# Side-chain swaps in an antibody Fv against a putative glycosyl transferase

This site on a putative glycosyl transferase from Gammaproteobacteria poses a mixed chemical problem. Its helices, strands and proline-containing loop place nonpolar side chains beside charges of both signs and exposed backbone. A binder must cover the greasy surface without leaving buried polar groups unpaired.

Target sequence: MSALLQRQKRAQALPTPFVSVVCPTYNRREFLPYLLYIWQYQDYPADKRELIILDDSPASNADLIAMMSDPSQPNVRYIHSPERLVLGQKRNMLNELATGEYIICFDDDGLLRAE

Starting Fv: VH: QVQLVQSGAEVKKPGASVKVSCKASGYTFSSYNTSWVRQAPGQGLEWMGVIAGSGRTRYAQKLQGRVTMTTDTSTSTAYMELRSLRSDDTAVYYCARDIITYFDVWGQGTTVTVSS VL: DIQMTQSPSSLSASVGDRVTITCRASEDIRLLLSWYQQKPGKAPKLLIYAARLLETGVPSRFSGSGSGTDFTLTISSLQPEDFATYYCQQAQRSYTFGQGTKLEIK

The predicted pose of the binder on its target:
């Protein structure tokens, strides 16, 4: 096999960047099955992505997240704050949690932005 | 009241197997994960694996091939079986409700002693 | 595997003292750290998750801080029921626990 062909194979195998999908949520339990369904059927390698849900609802939705998550592919993270978080606190916490080269934000309560 | 109640103490010989049960009450068992954590005498905590209500599992790499975790949703019970027991498997075995990054409710523990 | 190293391994303190226990991860674990209390013959009990969030029913004298690799558990005014062993646990990749910090009566 020629060196040129091997260089083409190497170029076509570009790295797949790690992607963090962040979702701040508040009292939108009915939205979460949609989010997790869309997440489950992504055509992106499971080890190259993560879903981070930050939930400051009064009651935890961990039961729903656990039921719809697959522990053999541990790329979903759920954090429940029993206290309502102000906008700056939510942003700071999400920034500390996201490690992807690309950060995608799903708006659940009007909070949109990733860098 | 959320509660996890485990089966009683076991004494085993090297090469045998042990199966510990963990009965849940006060919550919808099938909606949560159950993790197993062990603690050798005088030692710290070691995670063994997790099972979802769906029956899907993930095991600690060093125990892969020796551990099997199952559930019976009709009795709200999780099971952990450890095979080919060695003396260094002597420990207290805990089940815990796994809420995705931490363990909020723990069983009382099951002492397993492996001795010749 | 991500190694979790606690410091100190043991300490003695008096009721009313401010106590600080540290936990260091061998790699960045972001905020994915929890703290547990274990008394002799008992199961661990969750105190803090996400490095800084207090579990329901845990007294406010307990607090957590840190991110990345260095984390701290603080007890602002030690009570008699706080003498126990404390463990940190990371959830960045799988689960690993620190070796524990034993807190004893002086």
């Amino acid at each position: 096999m020629s060196a040129l062909l091997q260089r083409q194979k190497r170029a076509q195998a570009l790295p797949t960047p790690f992607v963090s999908v962040v979702c701040p949520t508040y009292n939108r339990r009915e939205f979460l099955p949609y989010l997790l369904y869309i997440w489950q059927y992504q055509d992106y390698p499971a080890d190259k992505r993560e879903l981070i849900i930050l939930d400051d609802s009064p009651a935890s939705n961990a039961d729903l997240i656990a039921m719809m998550s697959d522990p053999s592919q541990p790329n979903v993270r759920y954090i429940h704050s029993p206290e309502r978080l102000v906008l700056g606190q939510k942003r700071n916490m999400l920034n500390e949690l996201a490690t992807g080269e690309y950060i995608i934000c799903f708006d659940d309560d009007g909070l949109l932005r990733a860098e | 009241q959320v509660q996890l109640v485990q089966s009683g103490a076991e004494v085993k010989k090297p090469g045998a197997s042990v199966k510990v049960s963990c009965k849940a009450s006060g919550y919808t068992f099938s909606s949560y994960n159950t993790s197993w954590v062990r603690q050798a005498p005088g030692q710290g905590l070691e995670w063994m694996g997790v099972i979802a209500g769906s029956g899907r599992t993930r095991y600690a790499q060093k125990l892969q091939g020796r551990v099997t975790m199952t559930t019976d949703t009709s009795t709200s019970t999780a099971y952990m079986e450890l095979r080919s027991l060695r003396s260094d498997d002597t420990a207290v075995y805990y089940c815990a409700r796994d809420i995705i990054t931490y363990f909020d409710v723990w069983g009382q523990g099951t002492t397993v002693t492996v001795s010749s | 595997d991500i190694q979790m190293t606690q410091s100190p391994s043991s300490l003695s303190a008096s009721v009313g003292d401010r106590v600080t226990i540290t936990c260091r991860a061998s790699e960045d674990i972001r905020l994915l750290l929890s703290w547990y209390q274990q008394k002799p013959g008992k199961a661990p009990k969750l105190l803090i998750y996400a490095a800084r969030l207090l579990e329901t029913g845990v007294p406010s004298r307990f607090s957590g801080s840190g991110s990345g690799t260095d984390f701290t558990l603080t007890i602002s005014s030690l009570q008699p029921e706080d003498f126990a062993t404390y463990y940190c646990q990371q959830a960045q990749r799988s689960y690993t626990f620190g070796q524990g910090t034993k807190l004893e009566i002086k």

All structures here are computed, and every outcome reflects a prediction about the interface, not a measured affinity. Each step modifies the incumbent, the best design so far, and is compared with it. H: and L: mark the antibody's heavy and light chains, and unprefixed residues belong to the target. Numbering is sequential along each chain and follows no antibody scheme.

## H:Ser31→Arg

In CDR-H1, H:Ser31 rests against Asp63 and forms a backbone-to-backbone hydrogen bond with Met67. Swapping it for arginine leaves the prediction essentially level, and the starting design remains the incumbent. Arginine keeps the bond, contacts the Met67 side of the helix and forms a salt bridge with Asp63. It also approaches Arg29, whose like charge may offset the benefit.

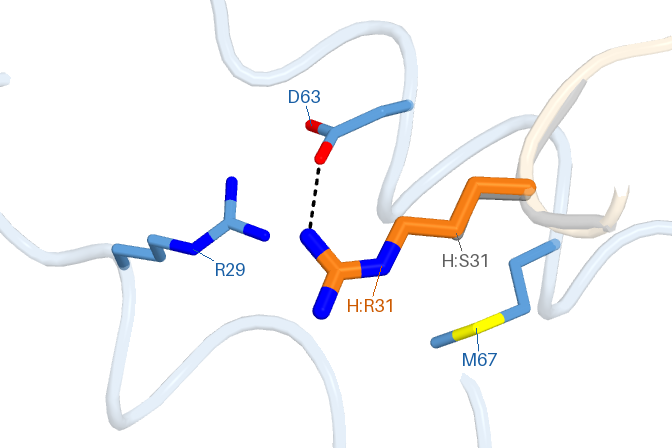
H:Ser31→Arg beside Arg29, Asp63 and Met67, with the old side chain gray, the new one orange and target residues blue. In every panel, a dashed line is a polar contact in that particular model; the text goes by what most predictions agree on, which may be fewer bonds.

## L:Arg30→Gln

L:Arg30, in CDR-L1, forms a salt bridge with Glu50, hydrogen-bonds to the Leu97 backbone and lies against Leu97 and Thr99, with Arg77 nearby. The glutamine variant comes out far behind in the prediction and is dropped. It yields no reliable binding pose, so its contacts cannot be described. Arginine's reach, charge and hydrogen-bond donors probably matter more than any repulsion from Arg77.

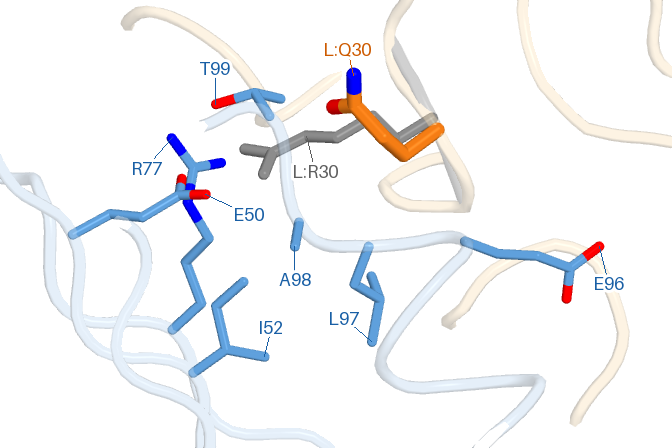
L:Arg30→Gln near Glu50, Arg77, Leu97 and Thr99.

## L:Tyr49→His

The framework residue L:Tyr49 hydrogen-bonds to the backbone of His80, on a target strand. With histidine, predicted affinity is about the same, so tyrosine stays. The smaller ring also bonds to that backbone, which plausibly makes the two equivalent.

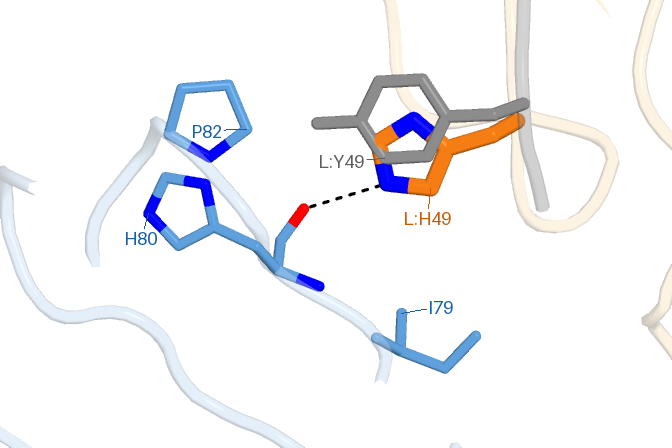
L:Tyr49→His with Ile79, His80 and Pro82.

## H:Arg58→Leu

H:Arg58, in CDR-H2, lies across Pro71 and Pro74 of the target loop. Leucine brings neither a predicted gain nor a loss and is not adopted. It only grazes Pro71, Ser72 and Pro74, suggesting that the arginine's packing contributes little.

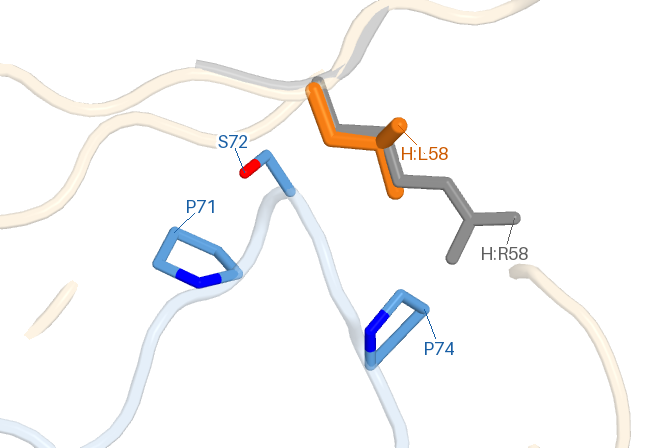
H:Arg58→Leu alongside Pro71, Ser72 and Pro74.

## H:Asn33→Trp

H:Asn33, in CDR-H1, makes only glancing contact with Ala66 and Pro71. The tryptophan variant outperforms the incumbent in silico and replaces it. The new residue packs against Ala66, Ser69, Asp70 and Pro71 and hydrogen-bonds to the Ala66 backbone. An indole offers both a broad face and an NH donor, and it likely fills space that asparagine leaves open where the helix runs into the loop.

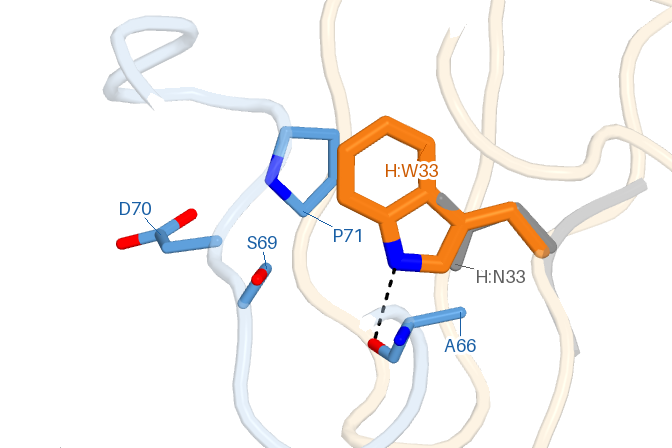
H:Asn33→Trp with Ala66, Ser69, Asp70 and Pro71.

## H:Thr101→Val and L:Leu32→Tyr

H:Thr101, in CDR-H3, just brushes Tyr78, while L:Leu32, in CDR-L1, sits against Arg77 and Leu97. Together the swaps give a predicted gain, and both are carried forward. Valine packs against Arg77. Tyrosine retains leucine's contacts and adds a hydrogen bond to the Leu97 backbone, and L:Arg30 now touches Ala98. Either the added packing or the new bond could be responsible, and this step cannot separate them.

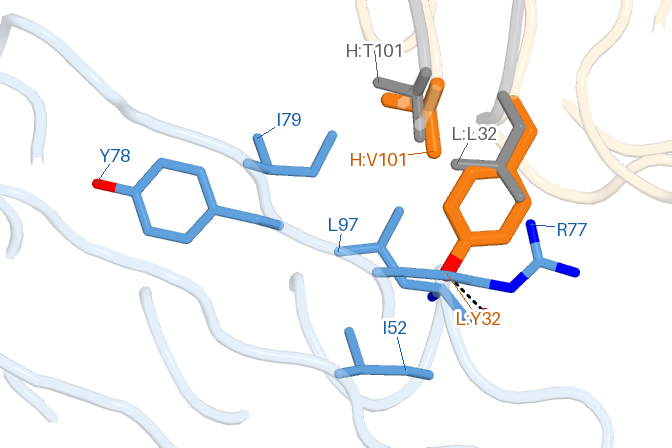
H:Thr101→Val and L:Leu32→Tyr around Arg77, Tyr78 and Leu97.

## H:Ala52→Gly

The methyl group of H:Ala52, in CDR-H2, meets Pro71. Removing it has no appreciable effect in silico, and alanine is kept. Glycine hardly reaches the proline, but H:Arg58 gains a hydrogen bond to the Pro71 backbone. The changes may cancel, or both may be minor.

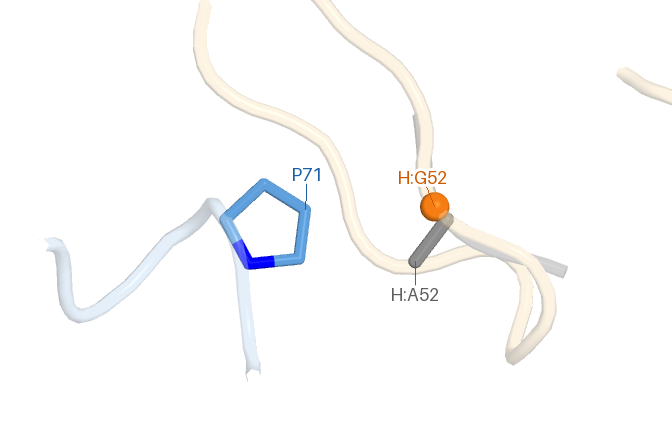
H:Ala52→Gly next to Pro71.

## H:Arg56→Asn

H:Arg56, also in CDR-H2, covers Asp70 and Pro71 and forms a salt bridge with Asp70. The asparagine variant ties with the incumbent in the prediction and is set aside. It still contacts both residues and hydrogen-bonds to Asp70, so the positive charge appears dispensable.

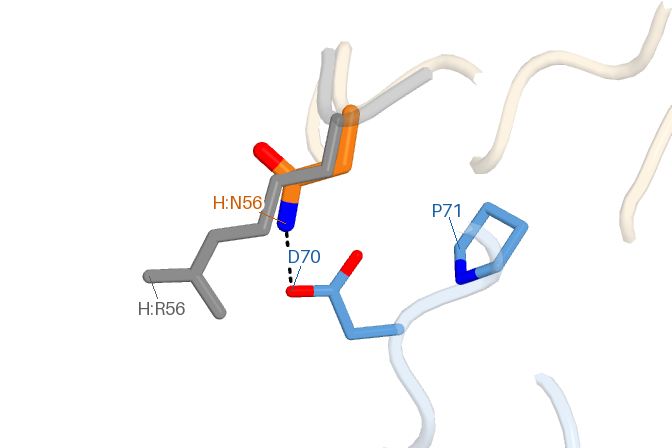
H:Arg56→Asn facing Asp70 and Pro71.

## L:Glu55→Gln

L:Glu55, in CDR-L2, has no persistent contact with the target. Predicted affinity holds steady with glutamine, and the incumbent stands. Glutamine makes no lasting contact either, consistent with a charge too distant to matter.

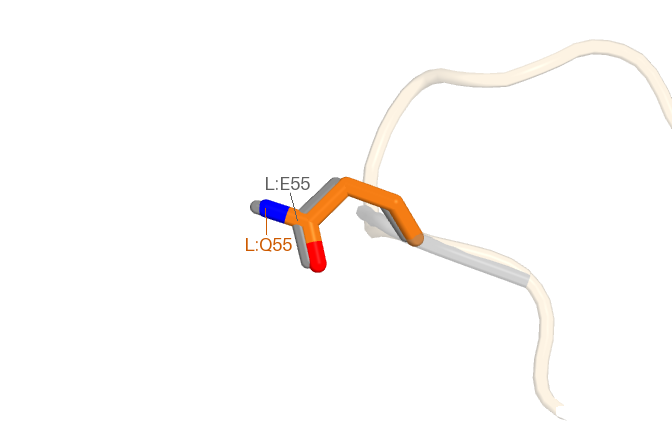
L:Glu55→Gln, with no target residue close enough to be drawn.

## H:Val101→Glu and L:Tyr32→Trp

H:Val101 touches Arg77, and L:Tyr32 contacts Arg77 and Leu97 while bonding to the Leu97 backbone. The double swap comes out even in the prediction, so neither change is kept. Glutamate forms a salt bridge with Arg77. Tryptophan preserves tyrosine's interactions and extends to Ile52 and Ile79, while L:Arg30 loses contact with Ala98. The cost of desolvating the charges may absorb the benefit, although opposing effects of the swaps cannot be excluded.

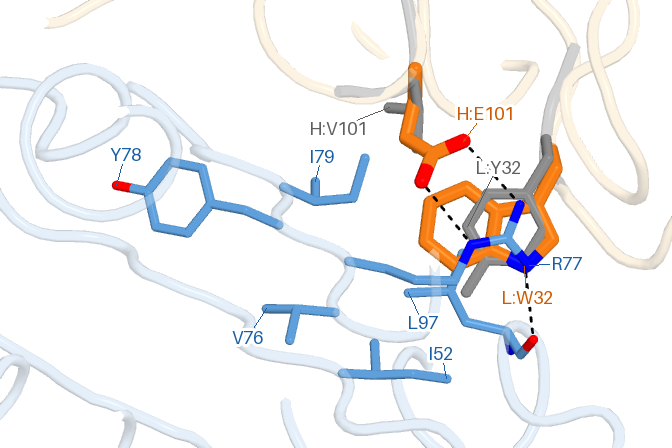
H:Val101→Glu and L:Tyr32→Trp among Ile52, Arg77, Ile79 and Leu97.

## H:Val101→Arg

This step replaces H:Val101, which leans on Arg77, with a positive residue. Predicted affinity is little changed, and valine remains. Arginine sits near the like charge of Arg77 but reaches Pro74, packing against it and bonding to its backbone.

Elsewhere, H:Arg58 picks up Ser72 and H:Ile100 picks up Tyr78, while H:Trp33 loses Asp70, H:Ile99 loses Ala62 and L:Arg30 loses Ala98. The interface seems to trade contacts without net benefit.

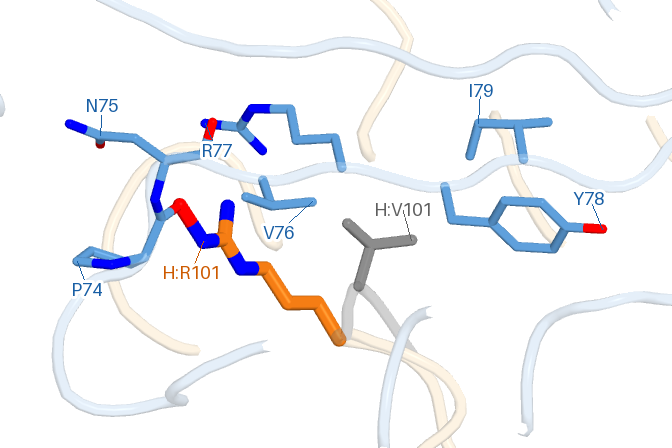
H:Val101→Arg near Pro74, Arg77 and Tyr78.

## H:Ser31→Ala

H:Ser31 adjoins Asp63 and bonds through its backbone to Met67. Alanine performs on a par with it in silico and is not retained. It packs against Asp63 and Met67 and preserves the bond. Serine, arginine and alanine all support this main-chain interaction, which probably explains the position's tolerance.

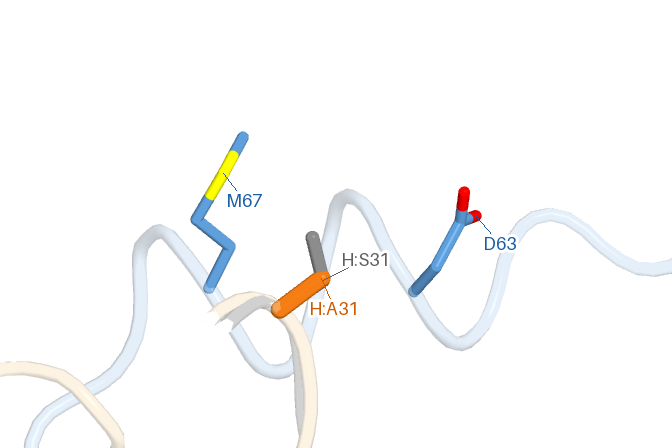
H:Ser31→Ala beside Asp63 and Met67.

## H:Val101→Asn

Here a small polar residue replaces H:Val101 at its contact with Arg77. The prediction again shows no real difference, leaving the incumbent in place. Asparagine scarcely meets Arg77, and H:Trp33 loses its contact with Asp70. Valine's packing thus looks nonessential, which hints, without proving it, that L:Tyr32 supplies most of the earlier paired gain.

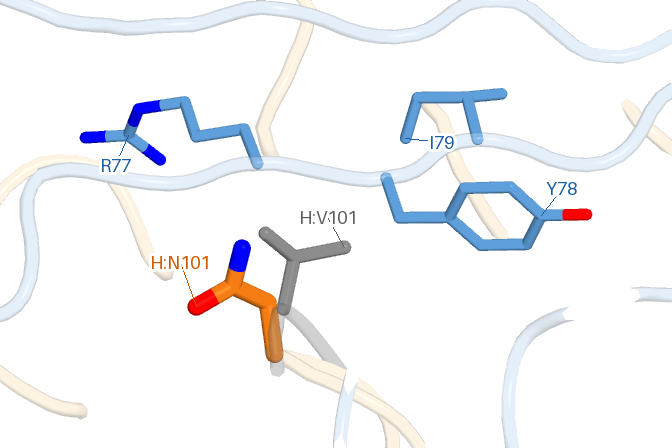
H:Val101→Asn with Arg77, Tyr78 and Ile79.

## H:Arg56→Phe

H:Arg56 pairs with the charge of Asp70 and lies against that residue and Pro71. The phenylalanine swap is neutral in the prediction and is not taken up. The ring covers both residues without a salt bridge or hydrogen bond. Taken with the asparagine result, this suggests that no particular polar interaction is needed here.

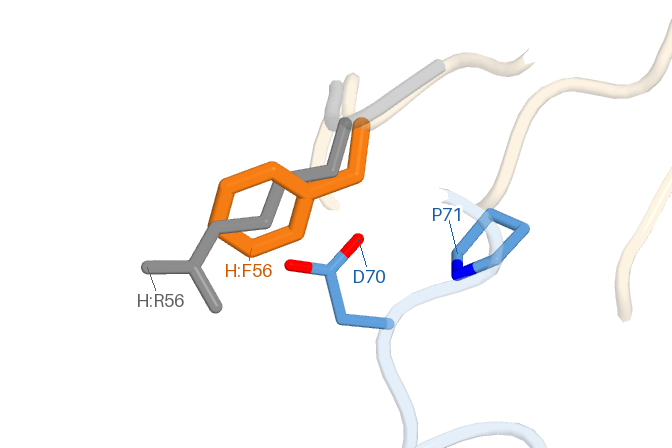
H:Arg56→Phe against Asp70 and Pro71.

## L:Tyr32→His

L:Tyr32 lies against Arg77 and Leu97 and hydrogen-bonds to the latter's backbone. Histidine gives a similar predicted affinity, and tyrosine is retained. The imidazole reproduces these interactions, although H:Val101 no longer packs against Arg77. Tyrosine, tryptophan and histidine each combine a ring with a donor, which may be what this spot favors.

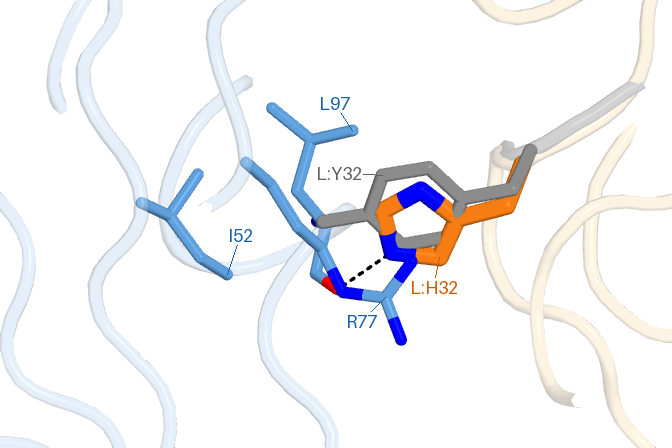
L:Tyr32→His with Ile52, Arg77 and Leu97.

## H:Tyr102→Asn

H:Tyr102, in CDR-H3, makes no sustained contact with the target. Predicted affinity increases with asparagine, and this variant becomes the incumbent. Asparagine also has no steady contact, but L:Leu53 now packs against Ser81 and H:Val101 loses its contact with Arg77. These shifts do not clearly explain the gain. Removing the bulky ring may let CDR-H3 or the paired domains settle differently.

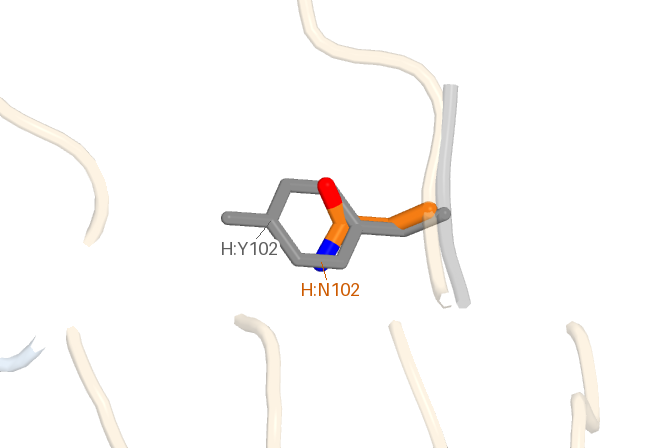
H:Tyr102→Asn, with no target residue near enough to be shown.

## H:Tyr32→Lys

H:Tyr32, in CDR-H1, rests on Asp63. Lysine causes a large predicted loss and is rejected. It still touches Asp63 but forms no salt bridge, and neighboring H:Ser31 loses both its packing and its backbone hydrogen bond with Met67. The aromatic ring may hold CDR-H1 in a shape that a flexible, charged side chain cannot maintain.

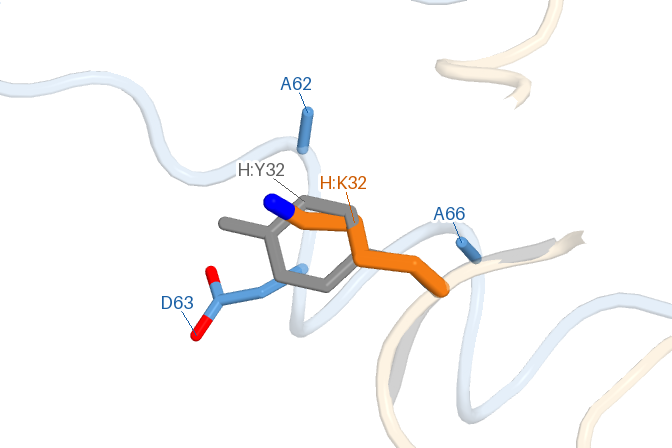
H:Tyr32→Lys near Ala62, Asp63 and Ala66.

## The resulting design

The best design carries H:Asn33→Trp, H:Thr101→Val, H:Tyr102→Asn and L:Leu32→Tyr. It comes out far ahead of the start in the prediction, and its interface is modelled with confidence.

Final Fv: VH: QVQLVQSGAEVKKPGASVKVSCKASGYTFSSYWTSWVRQAPGQGLEWMGVIAGSGRTRYAQKLQGRVTMTTDTSTSTAYMELRSLRSDDTAVYYCARDIIVNFDVWGQGTTVTVSS VL: DIQMTQSPSSLSASVGDRVTITCRASEDIRLYLSWYQQKPGKAPKLLIYAARLLETGVPSRFSGSGSGTDFTLTISSLQPEDFATYYCQQAQRSYTFGQGTKLEIK

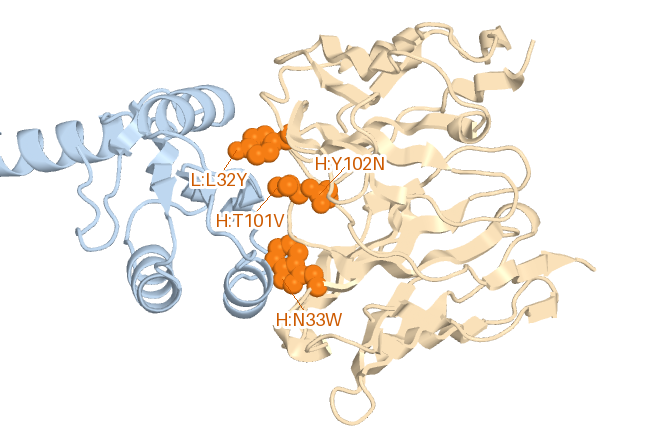
The whole final complex, with the target pale blue, the binder pale orange and side chains that differ from the start as orange spheres.

## What this target wants from a binder

The predictions favor side chains that cover the target's surface while hydrogen-bonding to its exposed backbone. On the heavy chain, the clearest case is H:Trp33, which spans Ala66 to Pro71. Beside it, they favor keeping the ring of H:Tyr32 and the backbone bond from H:Ser31 to Met67. A small polar residue is preferred to tyrosine at H:102, apparently for indirect reasons.

On the light chain, they favor L:Arg30, which in the final model bonds to the backbone of Asn95, Glu96 and Ala98 and no longer pairs with Glu50. An aromatic donor suits L:32, against Arg77 and Leu97, and either tyrosine or histidine serves at L:49 to bond with His80.

Other contacts complete the modelled interface but are untested. H:Ile99 and H:Ile100 cover Ala62, Ile65 and Ala66, while L:Leu31, L:Ala50 and L:Leu53 meet Leu97, Ile79 and Met93. L:Arg52 pairs with Glu96, and L:Ala91 and L:Gln92 bond through their backbones to Arg77.

Positions H:31, H:52, H:56, H:58, H:101 and L:55 tolerate the alternatives tried. The predictions argue against glutamine at L:30 and lysine at H:32. They also give little reason to chase salt bridges, since designs that add one at Asp63 or Arg77 show no predicted gain, and those that remove the one at Asp70 show no predicted loss.